Biochemist: The target is a MoaD/ThiS family protein from Chloroflexota.

Target sequence: MASGVAASGDEVCVMLVKVELLGDLGKSTEGGDKKVDIEVDEGITVGEVLERLGVTREQTWNAAMNGNLAYSTDIVTKDATLIVFPPIAGG

Starting minibinder sequence: SSKKERAKRLFDSASKLLDLIAEDYPDAKDAVAAVKKFLKEVAKDDKFAGNPDEIEKKVKELLAQFPGVSESAKQLLVVFVRVFVEELFAILQ

This is the structural model for those sequences.
């Protein structure tokens, strides 16, 4: 991982995010995986991570980041774990 | 529909989603059952209205009674309860 070793002229810090998708949300990913590890740049939001995994902007969901309620606009923290579950209010 | 009917529908929906959680986390089956009972009382009793932090604290205390349940499952249930409570309080306002 990026442990402070300067390798290239690129300042991008890559971080590993562990994502678990509950219920039918896992059907959105390539291969239908419920548990996905993804490498992303620092500064990415929860919503952007989920879009990269195939959870479209038209889908609604709830997320926990490191055991706390998280929103689409929240910045993903280093080494985060995201657990994503369907809406409670079916609406 | 009345606030009472909407709160009941919210609880019924939460109960079904909690069943999905128990299927994915079998070690949490009894904890899920306890959370269901707790949320049923929260939905019936408006003395909890407007205080999601207090309810979150109470569910953490409840889940401490289930030491065989993984921390990730406990954390998920806490967040689930927080979401439920915020939606419930929006109905009751």
């Amino acid at each position: 991982m990026a442990s402070g070793v300067a390798a290239s002229g690129d300042e991008v810090c890559v971080m590993l995010v562990k994502v678990e998708l509950l219920g039918d949300l896992g059907k959105s990913t390539e291969g239908g995986d419920k548990k996905v590890d993804i490498e992303v740049d620092e500064g990415i939001t929860v919503g952007e991570v989920l879009e990269r995994l195939g959870v479209t902007r038209e889908q609604t969901w709830n997320a926990a980041m490191n055991g706390n309620l998280a929103y689409s606009t929240d910045i993903v923290t280093k080494d985060a774990t995201l657990i994503v579950f369907p809406p409670i209010a079916g609406g | 529909s009345s606030k009472k009917e909407r709160a009941k529908r919210l609880f019924d929906s939460a109960s079904k989603l909690l069943d999905l959680i128990a299927e994915d986390y079998p070690d949490a089956k009894d904890a899920v059952a306890a959370v269901k009972k707790f949320l049923k009382e929260v939905a019936k009793d408006d003395k909890f209205a407007g205080n999601p932090d207090e309810i979150e604290k109470k569910v953490k205390e409840l889940l401490a009674q289930f030491p065989g349940v993984s921390e990730s499952a406990k954390q998920l249930l806490v967040v689930f309860v927080r979401v439920f409570v915020e939606e419930l309080f929006a109905i009751l306002q």

Structural biologist: The structures are computed, so every effect on binding is a prediction rather than a measurement.

Biochemist: The first candidate mutates the binder from F to I at position 80, in helix 4, where the ring rests against the target's F85 and I88. What happens?

Structural biologist: It is predicted to bind more weakly. Isoleucine keeps the target's F85 but loses I88, probably because it is too short to span both. New contacts from helix 1 to the target's A89 and G90 apparently don't compensate.

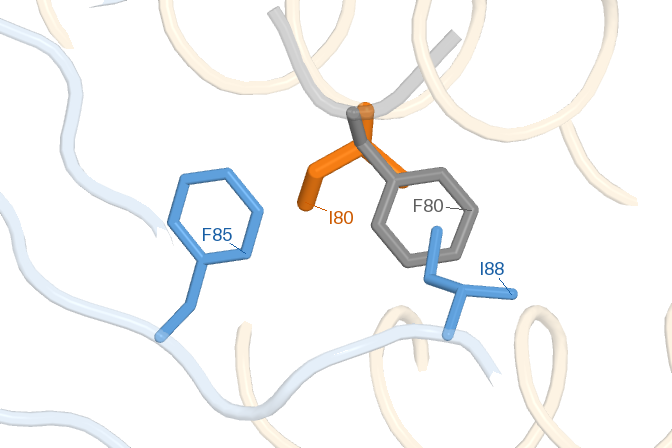
F to I at position 80 beside F85 and I88, with the old side chain gray, the new one orange and target residues blue. In every panel, a dashed line is a polar contact in that particular model; the text counts only contacts that most of the models share.

Biochemist: Back on the starting design, what about L to F at position 17? That helix 1 leucine meets the target's P86 and I88.

Structural biologist: That is expected to reduce affinity. Phenylalanine keeps both partners, but the binder's Y25 loses its hydrogen bond to the target's E20, and the binder's L76 leaves the target's F85. The larger ring may shift how the binder sits.

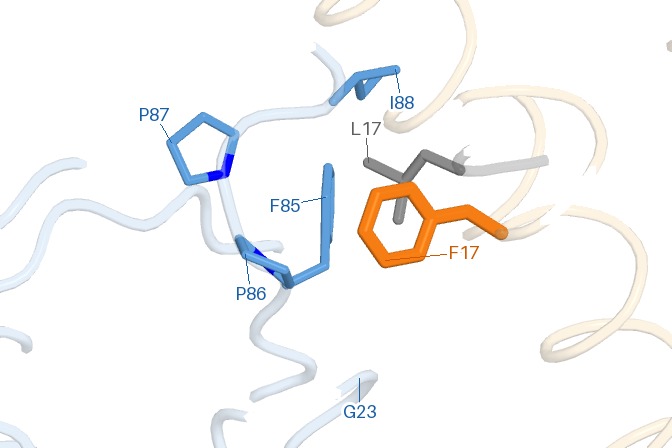
L to F at position 17, with the target's F85, P86, P87 and I88.

Biochemist: Next come D to E at position 24 and A to V at position 90. D24 forms a salt bridge with the target's K34, while the binder's A90 has no lasting contact.

Structural biologist: The pair is predicted to be beneficial and becomes the running best. E24 keeps the salt bridge and, along with the binder's L20, now touches the target's L22. Its extra methylene may add enough packing to outweigh nearing the target's negatively charged E20. V90 makes no stable contact, but neither mutation can be credited alone.

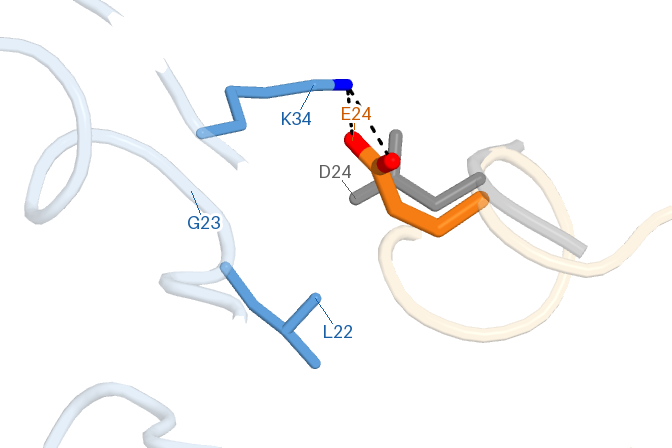
D to E at position 24, with the target's L22, G23 and K34.

Biochemist: With both carried forward, how does S to W at position 13 fare? The serine lies against the target's I88.

Structural biologist: It is expected to hurt. Tryptophan meets the target's G90 instead of I88, suggesting that the bulky ring cannot fit where serine sits.

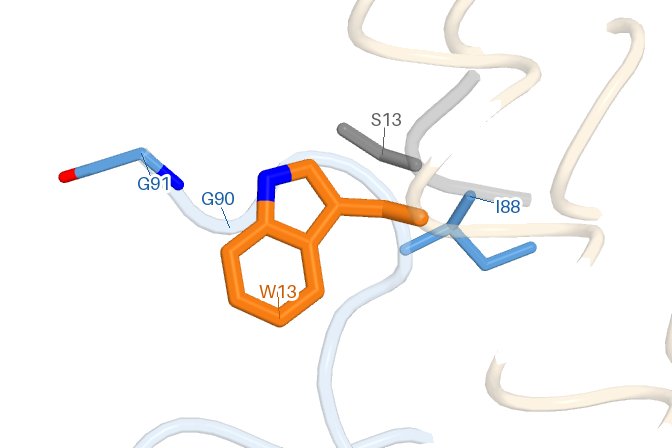
S to W at position 13, with the target's I88, G90 and G91.

Biochemist: And E to W at position 87, where the helix 4 glutamate only grazes the target's A89?

Structural biologist: The candidate is predicted to bind more weakly. Tryptophan makes fuller contact with the target's A89, so the contacts alone don't explain the loss.

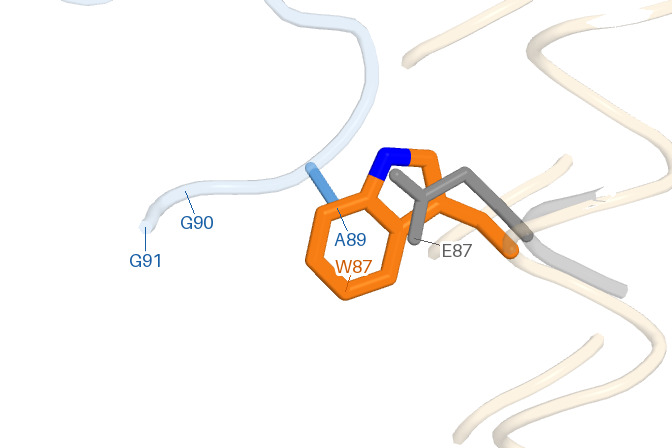
E to W at position 87, with the target's A89, G90 and G91.

Biochemist: Now E to M at position 24 with Q to N at position 75. E24 contacts the target's L22 and K34, and Q75 leans on the target's G67.

Structural biologist: Together they are expected to reduce affinity sharply. M24 touches the target's E20 and L22, and N75 still meets its G67. The salt bridge to K34 is gone, as is the binder's L20 contact with L22. Losing the charge pair is a plausible cause, though N75 could contribute.

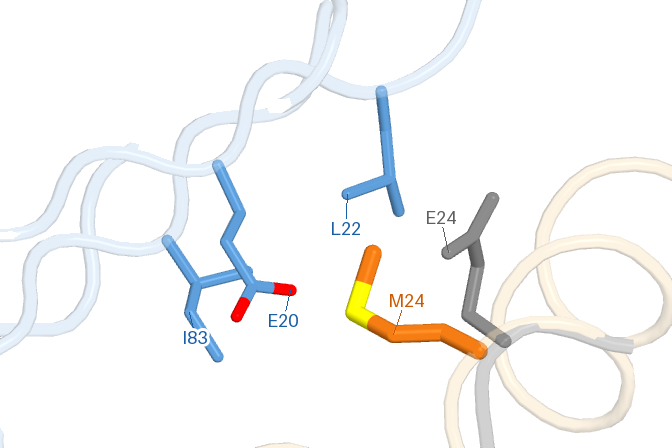
E to M at position 24, with the old binder laid onto the new pose near the target's E20, L22 and I83.

Biochemist: What does A to M at position 14 do? This helix 1 alanine just brushes the target's I88.

Structural biologist: It is predicted to be strongly deleterious. Methionine settles against I88, but the binder's L76, F80 and V83 lose contact with the target's F85, I88 and N62, respectively. The long side chain probably wedges helix 4 away from its partners.

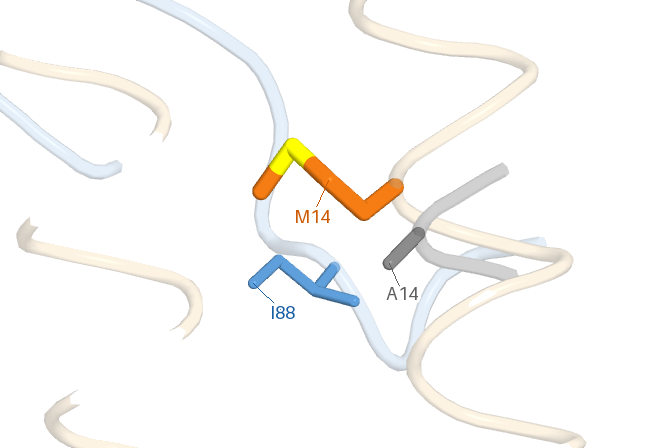
A to M at position 14, with the target's I88.

Biochemist: Then Y to I at position 25 and R to M at position 82. Y25, in a loop, hydrogen-bonds to the target's E20, and R82 skims the target's L69.

Structural biologist: Weaker binding is predicted. Neither new residue holds a contact, although the binder's E24 gains a hydrogen bond to the backbone of the target's G23. Isoleucine has no hydroxyl to offer E20, which may be the cost, but the two effects aren't separated.

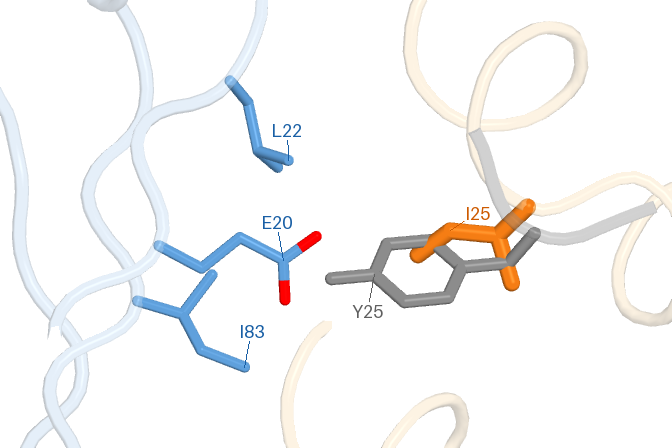
Y to I at position 25, with the target's E20, L22 and I83.

Biochemist: What about E to L at position 87, again replacing that light touch on the target's A89?

Structural biologist: This is expected to hurt. Leucine reaches the target's I88 while the binder's L10 loses it, so one contact may simply displace another. Neither hydrophobic replacement here is favored.

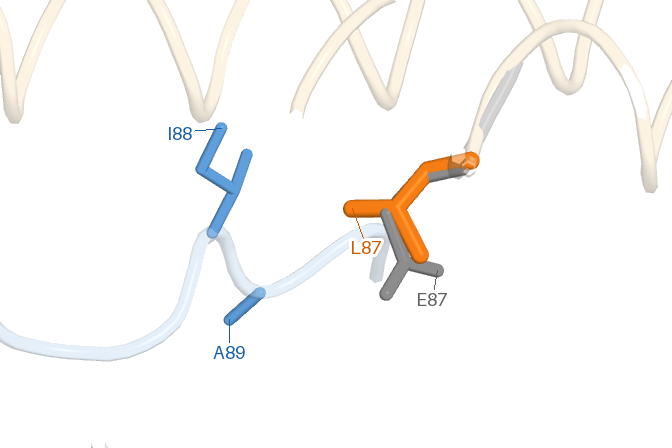
E to L at position 87, with the target's I88 and A89.

Biochemist: Take V to Y at position 79 with E to F at position 86. V79 nestles among the target's A64, N68, L69 and F85, and E86 grazes its L69 and Y71.

Structural biologist: That candidate is predicted to bind much more weakly. Y79 hydrogen-bonds to the backbone of the target's A63 and keeps A64, L69 and F85, but loses N68. F86 finds no lasting partner. Tyrosine may be too large for a site that suits valine, though F86 could share the blame.

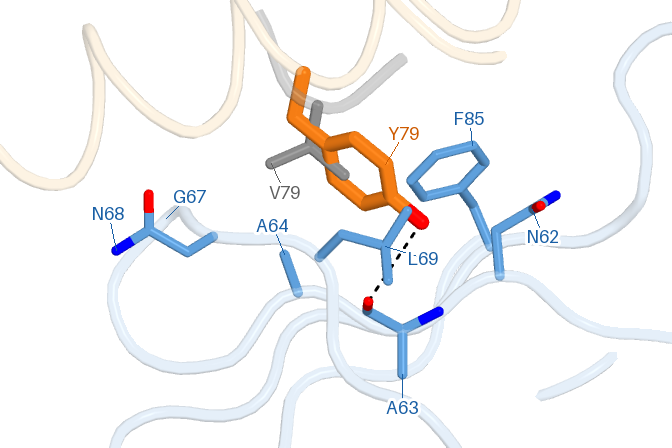
V to Y at position 79, with the target's A63, A64, N68, L69 and F85.

Biochemist: And Q to K at position 65, in helix 3, where the glutamine has no regular contact with the target?

Structural biologist: It is predicted to be neutral. Lysine also stays clear, so the added charge presumably has nothing to act on. The running best stands.

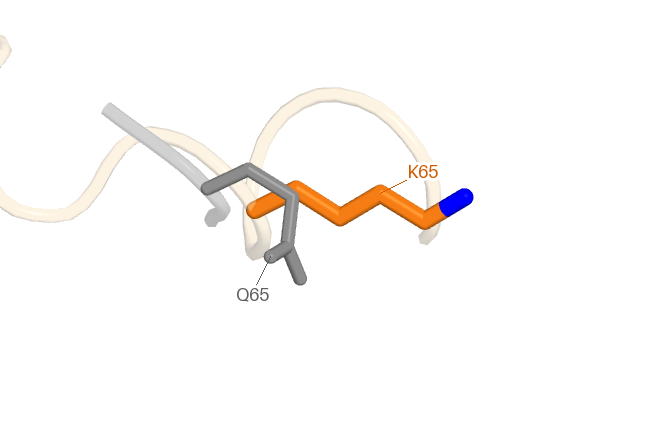
Q to K at position 65, with no target residue close enough to draw.

Biochemist: How about Q to G at position 75, removing the side chain that leans on the target's G67?

Structural biologist: That is expected to enhance affinity, and it becomes the running best. Glycine only brushes G67, but the binder's Y25 now lies against the target's E20, and the binder's E24 no longer sits near that like charge. Removing bulk may let the binder settle more comfortably.

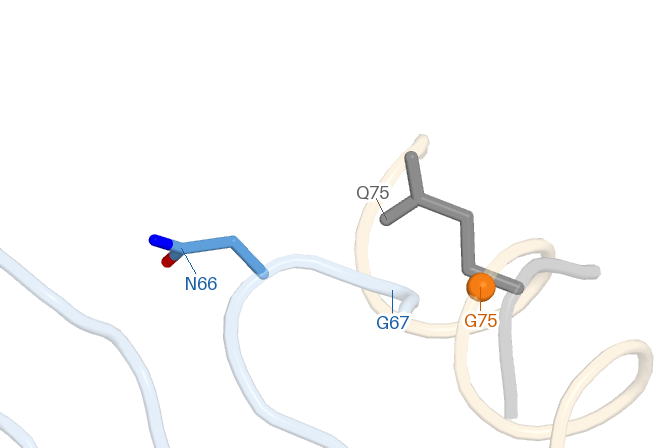
Q to G at position 75, with the target's N66 and G67.

Biochemist: With G75 kept, next are K to R at position 57 and R to E at position 82. K57 has no stable contact, and R82 skims the target's L69.

Structural biologist: Predicted binding is about the same. R57 stays off the target and E82 still skims L69, so charge seems to matter little at this edge.

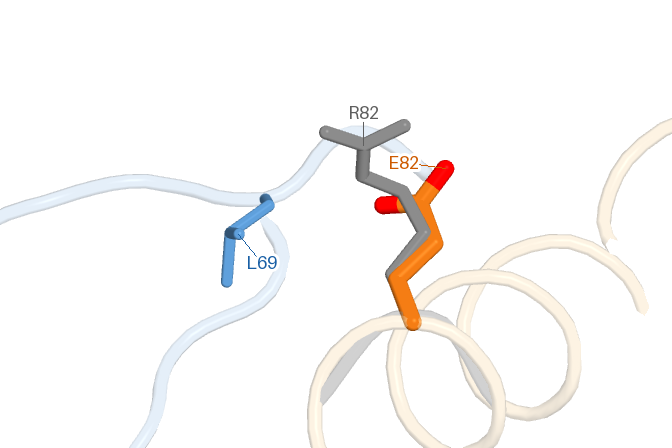
R to E at position 82, with the target's L69.

Biochemist: What of F to I at position 84, where the helix 4 ring lightly touches the target's I88?

Structural biologist: It is expected to hurt badly. Both I84 and the binder's L17 make fuller contact with the target's I88, so the contacts don't account for it. Perhaps the ring supports the binder's own core.

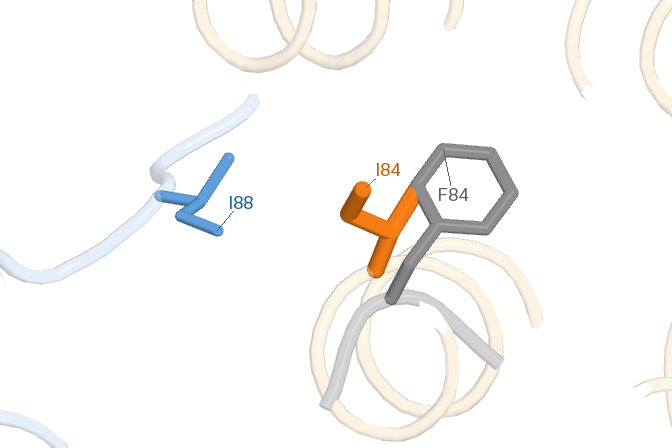
F to I at position 84, with the target's I88.

Biochemist: Now E to I at position 86 with E to H at position 87. E86 has no lasting contact at this point, and E87 grazes the target's I88 and A89.

Structural biologist: The pair is predicted to be neutral. I86 brushes the target's L69 and H87 its A89. The binder's L20 and R82 gain contacts with the target's G23 and L69 while its L10 loses the target's I88, changes that may cancel out.

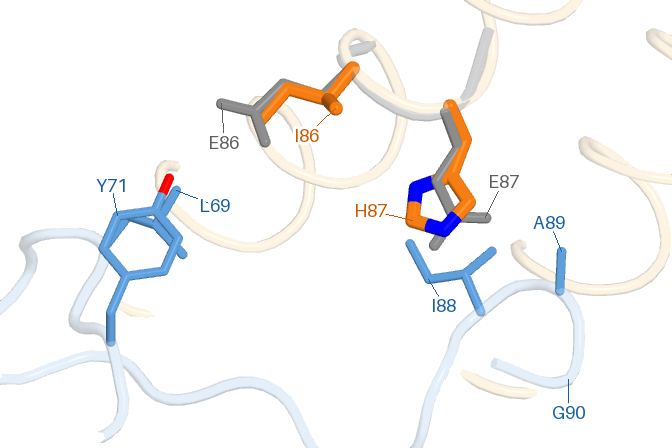
E to I at position 86 and E to H at position 87, with the target's L69, Y71, I88 and A89.

Biochemist: And E to H at position 87 alone, from the same glancing contacts?

Structural biologist: Again, little change in affinity is expected. Histidine just touches the target's I88. The position seems not to need a negative charge, and may simply prefer a polar residue.

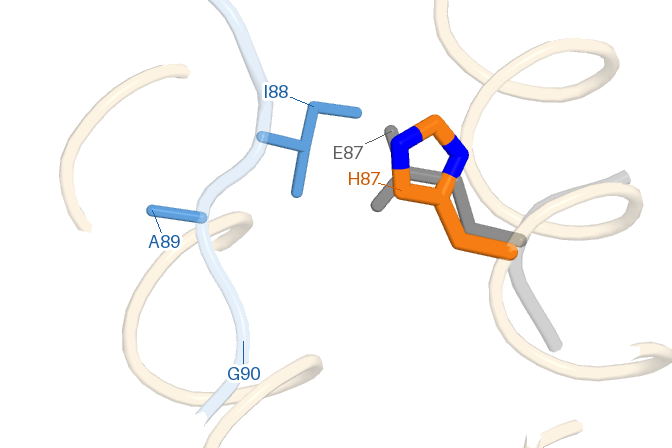
E to H at position 87, with the target's I88, A89 and G90.

Biochemist: What about F to N at position 80 with E to K at position 86? F80 spans the target's F85 and I88, while E86 holds no contact.

Structural biologist: Much weaker binding is predicted. N80 keeps only F85, K86 finds no partner, and the binder's V79 and V83 lose the target's A64 and N62. A small polar residue probably suits this hydrophobic patch poorly. That fits the isoleucine result at position 80, though K86 may contribute.

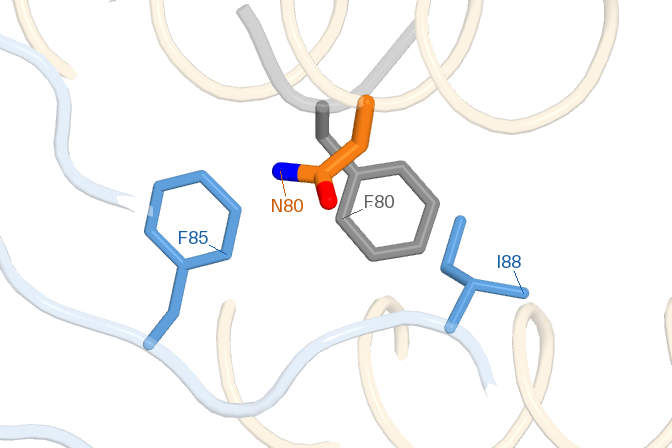
F to N at position 80, with the target's F85 and I88.

Biochemist: Which design comes out best overall?

Structural biologist: The one with D to E at position 24, Q to G at position 75 and A to V at position 90. It is predicted to bind much more tightly than the start, with a confidently modeled interface.

Final sequence: SSKKERAKRLFDSASKLLDLIAEEYPDAKDAVAAVKKFLKEVAKDDKFAGNPDEIEKKVKELLAQFPGVSESAKGLLVVFVRVFVEELFVILQ

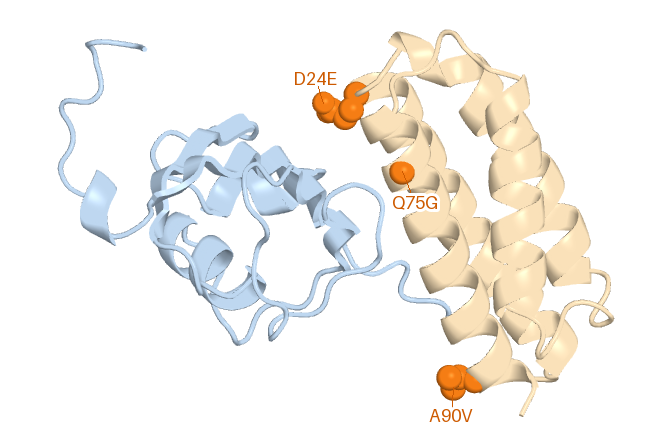
The final complex, with the target pale blue, the binder pale orange and side chains that differ from the start as orange spheres.

Biochemist: So what does this target want from a binder?

Structural biologist: The predictions favor a closely fitted hydrophobic face around the target's F85 and I88. The binder's L76, V79, F80 and V83 supply it from helix 4, and L10, S13 and L17 from helix 1. Position 80 favors an aromatic ring, as does 84 despite its slight contact, and 79 probably needs to stay compact. Nearby, the binder's L20 and E24 cover the target's L22, with E24 offering a carboxylate to the target's K34 and Y25 a hydroxyl to its E20. Glycine is favored at position 75, opposite the target's G67.

The predictions argue against extra bulk at positions 13, 14 and 17, and against large hydrophobic residues at 87. Positions 57, 65 and 82 appear more tolerant. An added contact offers little if it disturbs those already in place.